# A nanobody against an Hsp20/alpha crystallin family protein

The target was an Hsp20/alpha crystallin family protein: MQEKPKQLLVLFAAAPARQEVHWRPPVDVYRTPDGWLLKFELAGVRLEDISIHRQGGRVTVSGVRRDWVLEEGYHHHLMEIAYSRFERTVELPWDPGDVNIGVEYRDGILLIRLSEMRIRG

The starting design was a 123-residue nanobody: QVQLQESGGGLVQAGSSLRLACAATGSTSNILSMGWYRQAPGKQRGMVAIIYRNGNTNYADSVKGRFTISRDNAKNTVYLQMNSLKPEDTATYYCHALLVTVSGSFPDNNNYWGQGTQVTVSS

In silico complex, binder last:
Amino acid sequence: MQEKPKQLLVLFAAAPARQEVHWRPPVDVYRTPDGWLLKFELAGVRLEDISIHRQGGRVTVSGVRRDWVLEEGYHHHLMEIAYSRFERTVELPWDPGDVNIGVEYRDGILLIRLSEMRIRG
Amino acid sequence: QVQLQESGGGLVQAGSSLRLACAATGSTSNILSMGWYRQAPGKQRGMVAIIYRNGNTNYADSVKGRFTISRDNAKNTVYLQMNSLKPEDTATYYCHALLVTVSGSFPDNNNYWGQGTQVTVSS
């Protein structure tokens, strides 16, 4: 009989949950030749409900996913899709400083590209 | 693509107020956020205030309680009310807009910047 479940080390690094945050979007983070690419899965989130905030090497995506399916007369049988307030913060290994920022939202995927730029005065 | 035009900068005494304005023209329907950044000589450009599409705001700690960002949707204009100005607030203030691409191809950059307006606060 197994007395204790194994702990997942990834849980030690999880960001603190806010009491009002209902779900955390999945994210892929790529190190690219000239910077970073962040890919958030936000299926069903409307563009106007997305907020992006960057502070140094920390990028936060937040907002709300609205459930638009009519519920009058519906009985919940199996409910796995999370709705309402979301938030996900990605901490890069270092602050990339001044970067070009490209943002694309398509098919429920938010892409944030951070590209290093050369500044020579 | 958008164009950003700042106004309202100037030279003032410590303790005074100023109001900056930034008017956006062009393809404004894809703006996710607008805001103000500032840069003093020899320092890196830093965030001052951001207003998001849904009306939420974010401020640098150094300006909280003194500065207020607001938006007039009819004019596609954001304002920065700067109260209780200090010599440390002296900088070039830049309007910024972050756009999103929702179709077609690609952006090389979705950041747009105004030309900057000088704010100088003398003691």

Residues are numbered sequentially along each chain, not by an antibody scheme. Every structure and outcome described here was computed, not measured.

The nanobody's CDR3 lay along target residues 100–105, pairing backbones through its own T101 and N110 and resting L98 and V100 against the target's V103. CDR1 and CDR2 covered a second stretch of the target, from L47 to H53. Each replacement was made in the best design so far, the incumbent.

## L99F

Incorporating L99F in CDR3 was predicted to leave affinity about the same. Leucine only grazed the target's V103, as did phenylalanine, so the ring apparently found nothing more to cover. The starting design remained the incumbent.

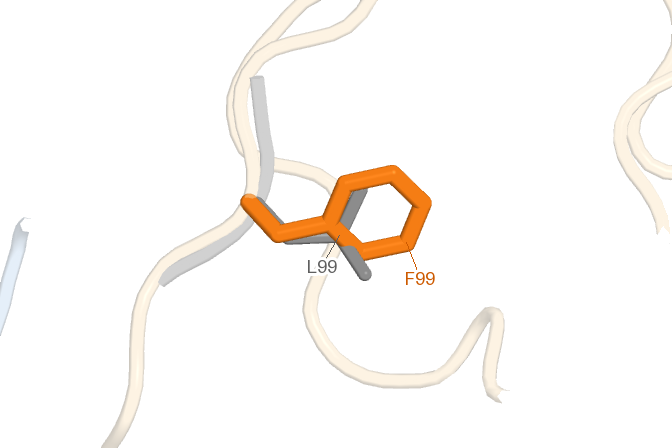
L99F, with the old side chain gray and the new one orange; target residues, blue in close-ups, are too distant to appear here. Here and below, any dashes link polar atoms that lie close in one sampled model; the text counts only contacts that most of the models share.

## Y52T

Y52T, compared with the incumbent, was predicted to reduce affinity. This CDR2 tyrosine had lain against the target's S51 and I52 and hydrogen-bonded to its H53. The threonine design could not be placed reliably, perhaps because so short a side chain offered too little packing surface. Tyrosine stayed.

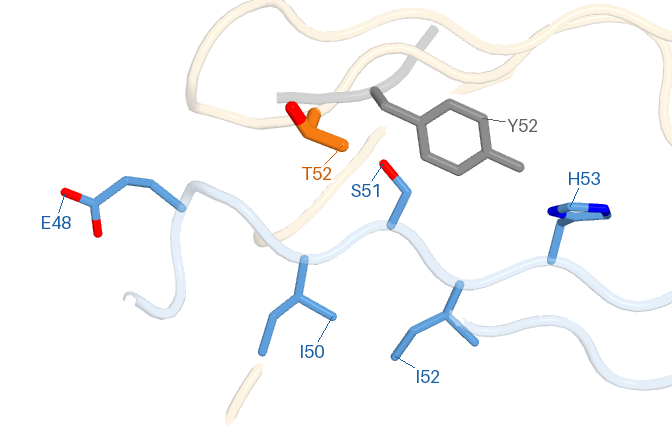
Y52T with target residues S51, I52 and H53.

## T101S

Against the incumbent, T101S was much stronger in predicted binding. Serine kept this CDR3 position's backbone hydrogen bonds to the target's V103 and Y105, and formed a hydrogen bond to target E104, where threonine had only packed. The backbones of binder S103, G104 and F106 also gained bonds to E104. Removing a methyl group plausibly let the loop close around the carboxylate. This design became the incumbent.

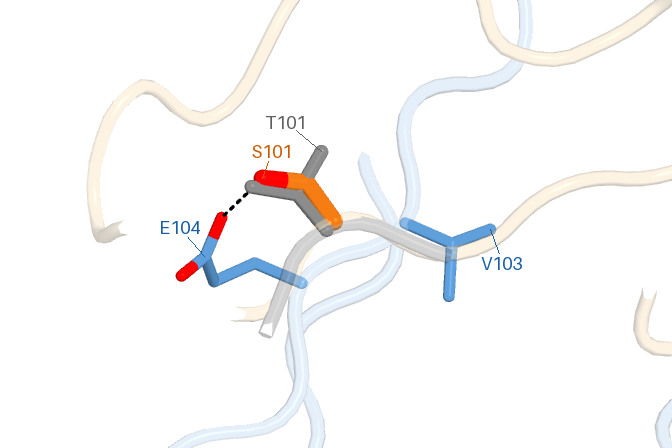
T101S with target residues V103 and E104.

## F106E

With F106E, the binder's modelled hold became far looser. The CDR3 phenylalanine had nestled among the target's L37, G102, V103, E104, L111 and R113. Glutamate yielded no dependable binding arrangement, probably because a charge was a poor substitute for a ring on this partly hydrophobic patch. It was discarded.

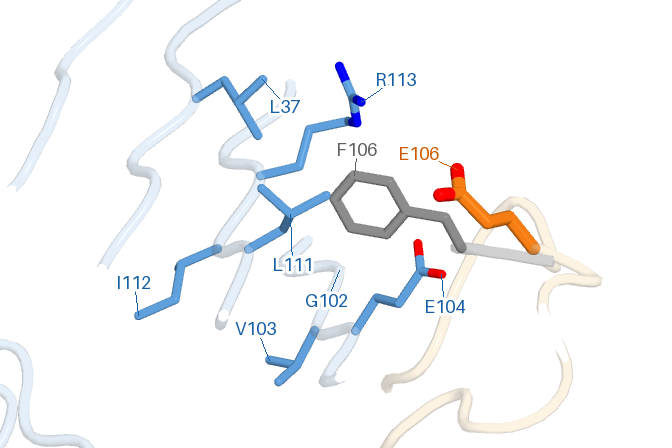
F106E with target residues including L37, V103, L111 and R113.

## L99Q

Incorporating L99Q was expected to make little difference to affinity. Glutamine, like leucine, merely brushed the target's V103. Elsewhere, binder N30 met target L47, while binder F106 and N110 lost their packing against target G102. Position 99 seemed peripheral, accepting aromatic and polar residues alike, and leucine was retained.

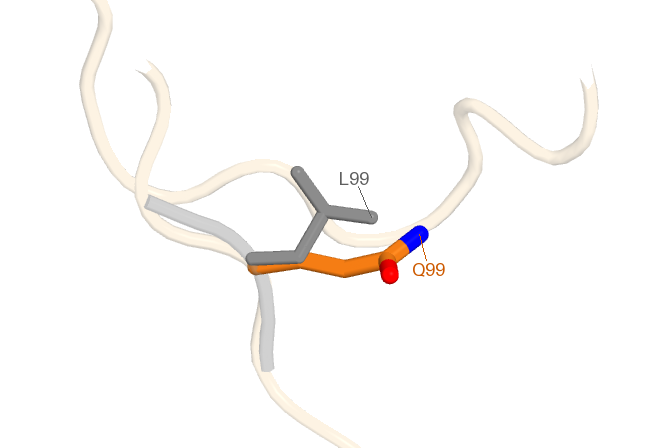
L99Q, with no target residue near enough to be drawn.

## N110M

N110M was predicted to reduce affinity sharply relative to the incumbent. Besides pairing backbones with the target's I101, this CDR3 asparagine had packed against its G102 and hydrogen-bonded to the backbone of its V103. Methionine has no side-chain hydrogen-bond donor, which may explain why no convincing complex emerged. Asparagine stayed.

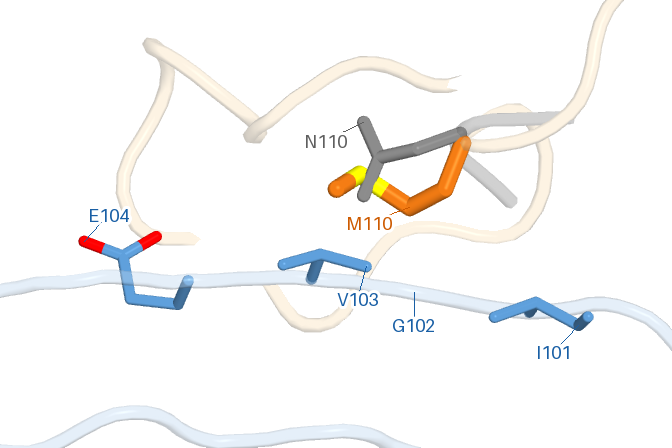
N110M laid onto the earlier design's pose, with target residues I101, G102, V103 and E104.

## N110K

Set against the incumbent, N110K was weaker in predicted binding. The nanobody sat differently, with lysine just reaching the target's S51 in place of asparagine's contacts along target residues 101–103. Together with methionine, this suggested that a long, flexible side chain could not stand in for the compact amide. The incumbent stood.

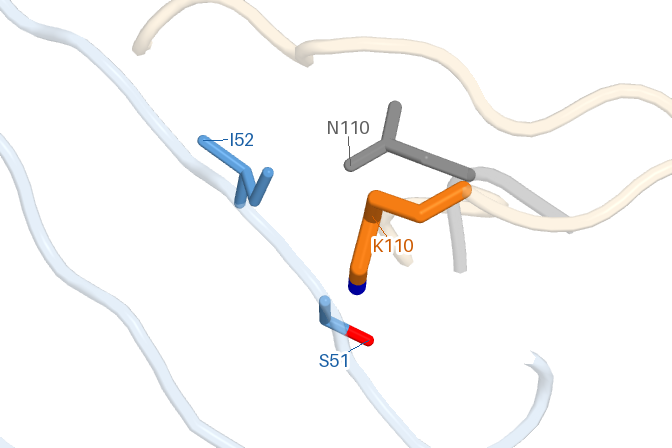
N110K with target residues S51 and I52, the old binder laid onto the new pose.

## S101I

The computed effect of S101I was a much looser hold. Serine had hydrogen-bonded to the target's E104, whereas the isoleucine design had no trustworthy placement. Isoleucine lacks a hydroxyl and, like threonine, branches close to the backbone, so the site appeared to prefer a small, unbranched polar residue. Serine was kept.

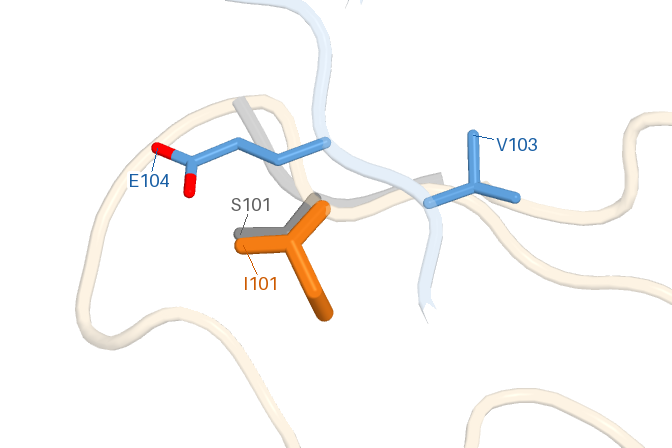
S101I with target residues V103 and E104.

## V102T

Incorporating V102T in CDR3 was predicted to boost affinity. Both residues only skimmed the target's L47, E104, Y105 and R106, so the contacts did not explain the gain. A hydroxyl may simply have suited a partly exposed site better than a methyl group. V102T joined T101S in the incumbent.

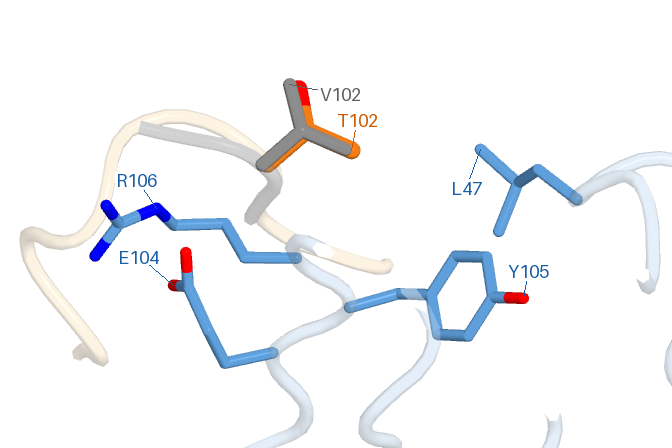
V102T with target residues L47, E104, Y105 and R106.

## L98D

L98D, compared with the incumbent, was predicted to lower affinity greatly. The CDR3 leucine had bridged the target's I52 and V103, one from each contacted stretch. Aspartate gave no reliable complex, consistent with the cost of burying a charge between hydrocarbon side chains. Leucine remained.

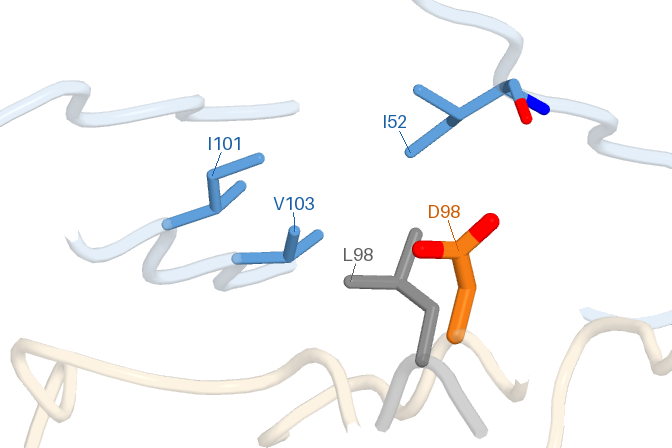
L98D with target residues I52, I101 and V103.

## T102Q

T102Q and the incumbent were roughly equivalent in predicted affinity. Glutamine packed against the target's L47, which threonine had scarcely reached, and binder N110 gained packing against target V103, without evident benefit. Polarity may have mattered more than reach here. Threonine was retained.

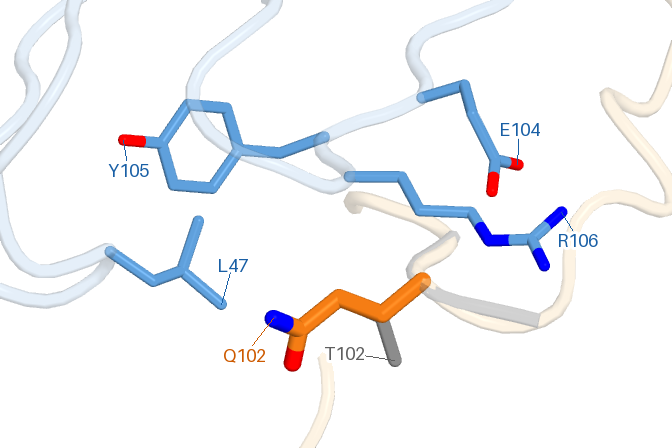
T102Q with target residues L47, E104, Y105 and R106.

## N111Q

With N111Q, the modelled hold became tighter. This CDR3 residue still rested on the target's I101 and now also hydrogen-bonded to the backbone of its V99, presumably because the extra methylene brought the amide within range. The binder's framework residue M47 also came to lie against target H53. The replacement was carried forward.

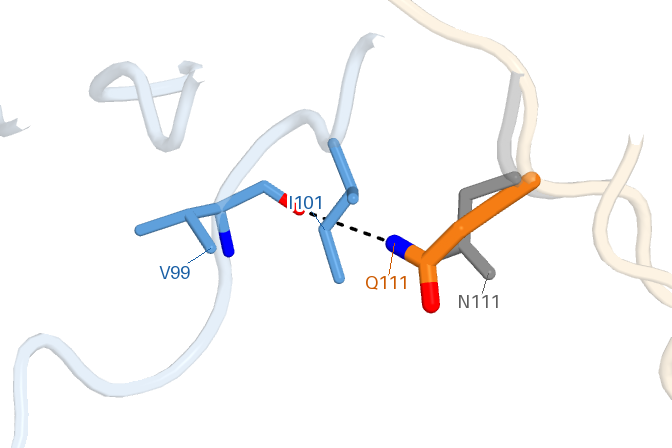
N111Q with target residues V99 and I101.

## Y52I

Incorporating Y52I was predicted to raise affinity. In the incumbent, tyrosine had packed only against the target's S51, whereas isoleucine covered its D49, I50 and S51. Binder L32 gained packing against target L47, and framework residues Y37 and Q44 gained hydrogen bonds to the target's R54 backbone and D95, respectively. Binder D108 lost its backbone pairing with target G102.

Since threonine had fared worse, albeit in an earlier incumbent, isoleucine's larger nonpolar surface probably counted for more than the branching they share. This design became the incumbent.

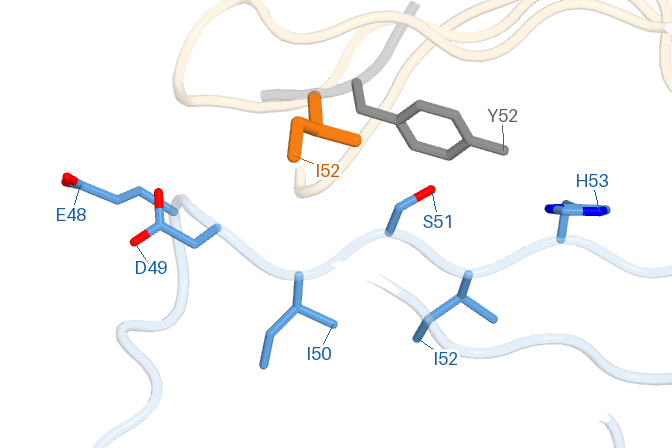
Binder replacement Y52I with target residues including D49, I50 and S51.

## S105T

S105T was predicted to roughly preserve the incumbent's affinity. At this CDR3 position, either residue made only glancing contact with the target's E104, and the added methyl group seemed to matter little. Serine stayed.

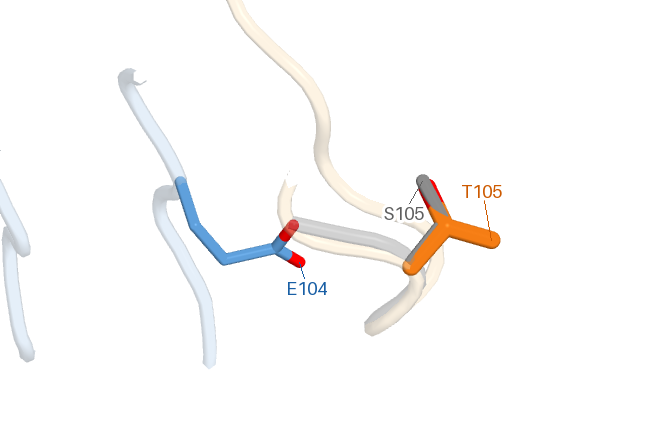
S105T with target residue E104.

## G104D

Against the incumbent, G104D was weaker in predicted binding. Aspartate formed a salt bridge with the target's R106, but glycine's backbone hydrogen bond to target E104 disappeared, as did the bonds to E104 from binder S101, S103 and F106. The new charge may have repelled that glutamate, or the CDR3 turn may have needed glycine's flexibility. Glycine was kept.

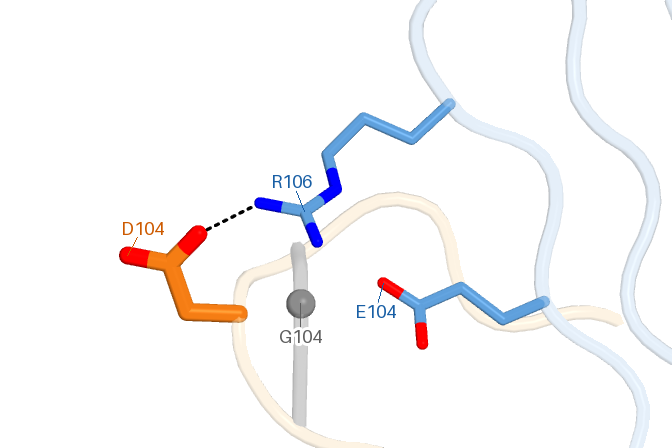
Binder replacement G104D with target residues E104 and R106.

## The final design

The best design combined Y52I, T101S, V102T and N111Q. Its interface was modelled with confidence, and it was predicted to bind far better than the starting design.

Its sequence was: QVQLQESGGGLVQAGSSLRLACAATGSTSNILSMGWYRQAPGKQRGMVAIIIRNGNTNYADSVKGRFTISRDNAKNTVYLQMNSLKPEDTATYYCHALLVSTSGSFPDNNQYWGQGTQVTVSS

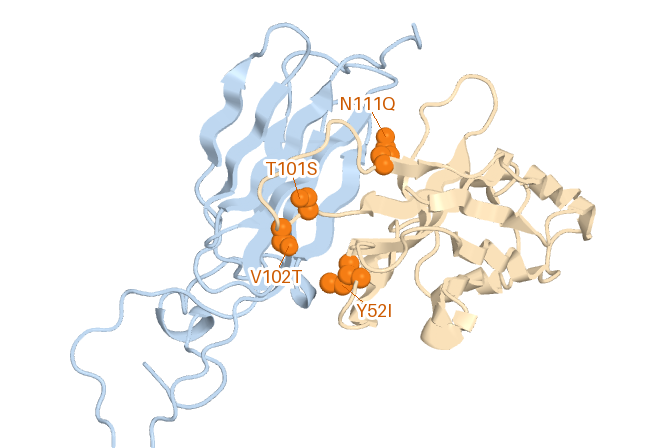
The whole final complex, with the target pale blue, the binder pale orange and the side chains that differ from the start as orange spheres.

## What this target wants from a binder

The predictions favored a CDR3 that paired with the backbone of target residues 101–105 and surrounded the target's E104 with hydrogen bonds. On the binder, that meant a small serine at 101, glycine at 104, a compact asparagine at 110 and the longer glutamine at 111. Hydrophobic anchors completed the interface: binder L98 against the target's I52 and V103, binder F106 against its L37, V103 and L111, and binder I52 over its residues 49–51. Neutral polar residues suited binder position 102, while 99 and 105 tolerated the replacements tried.

The predictions disfavored acidic residues at binder positions 98 and 106, branching at 101, long flexible side chains at 110 and a small polar residue at 52. They also weighed against gaining a salt bridge at the expense of the hydrogen bonds around the target's E104.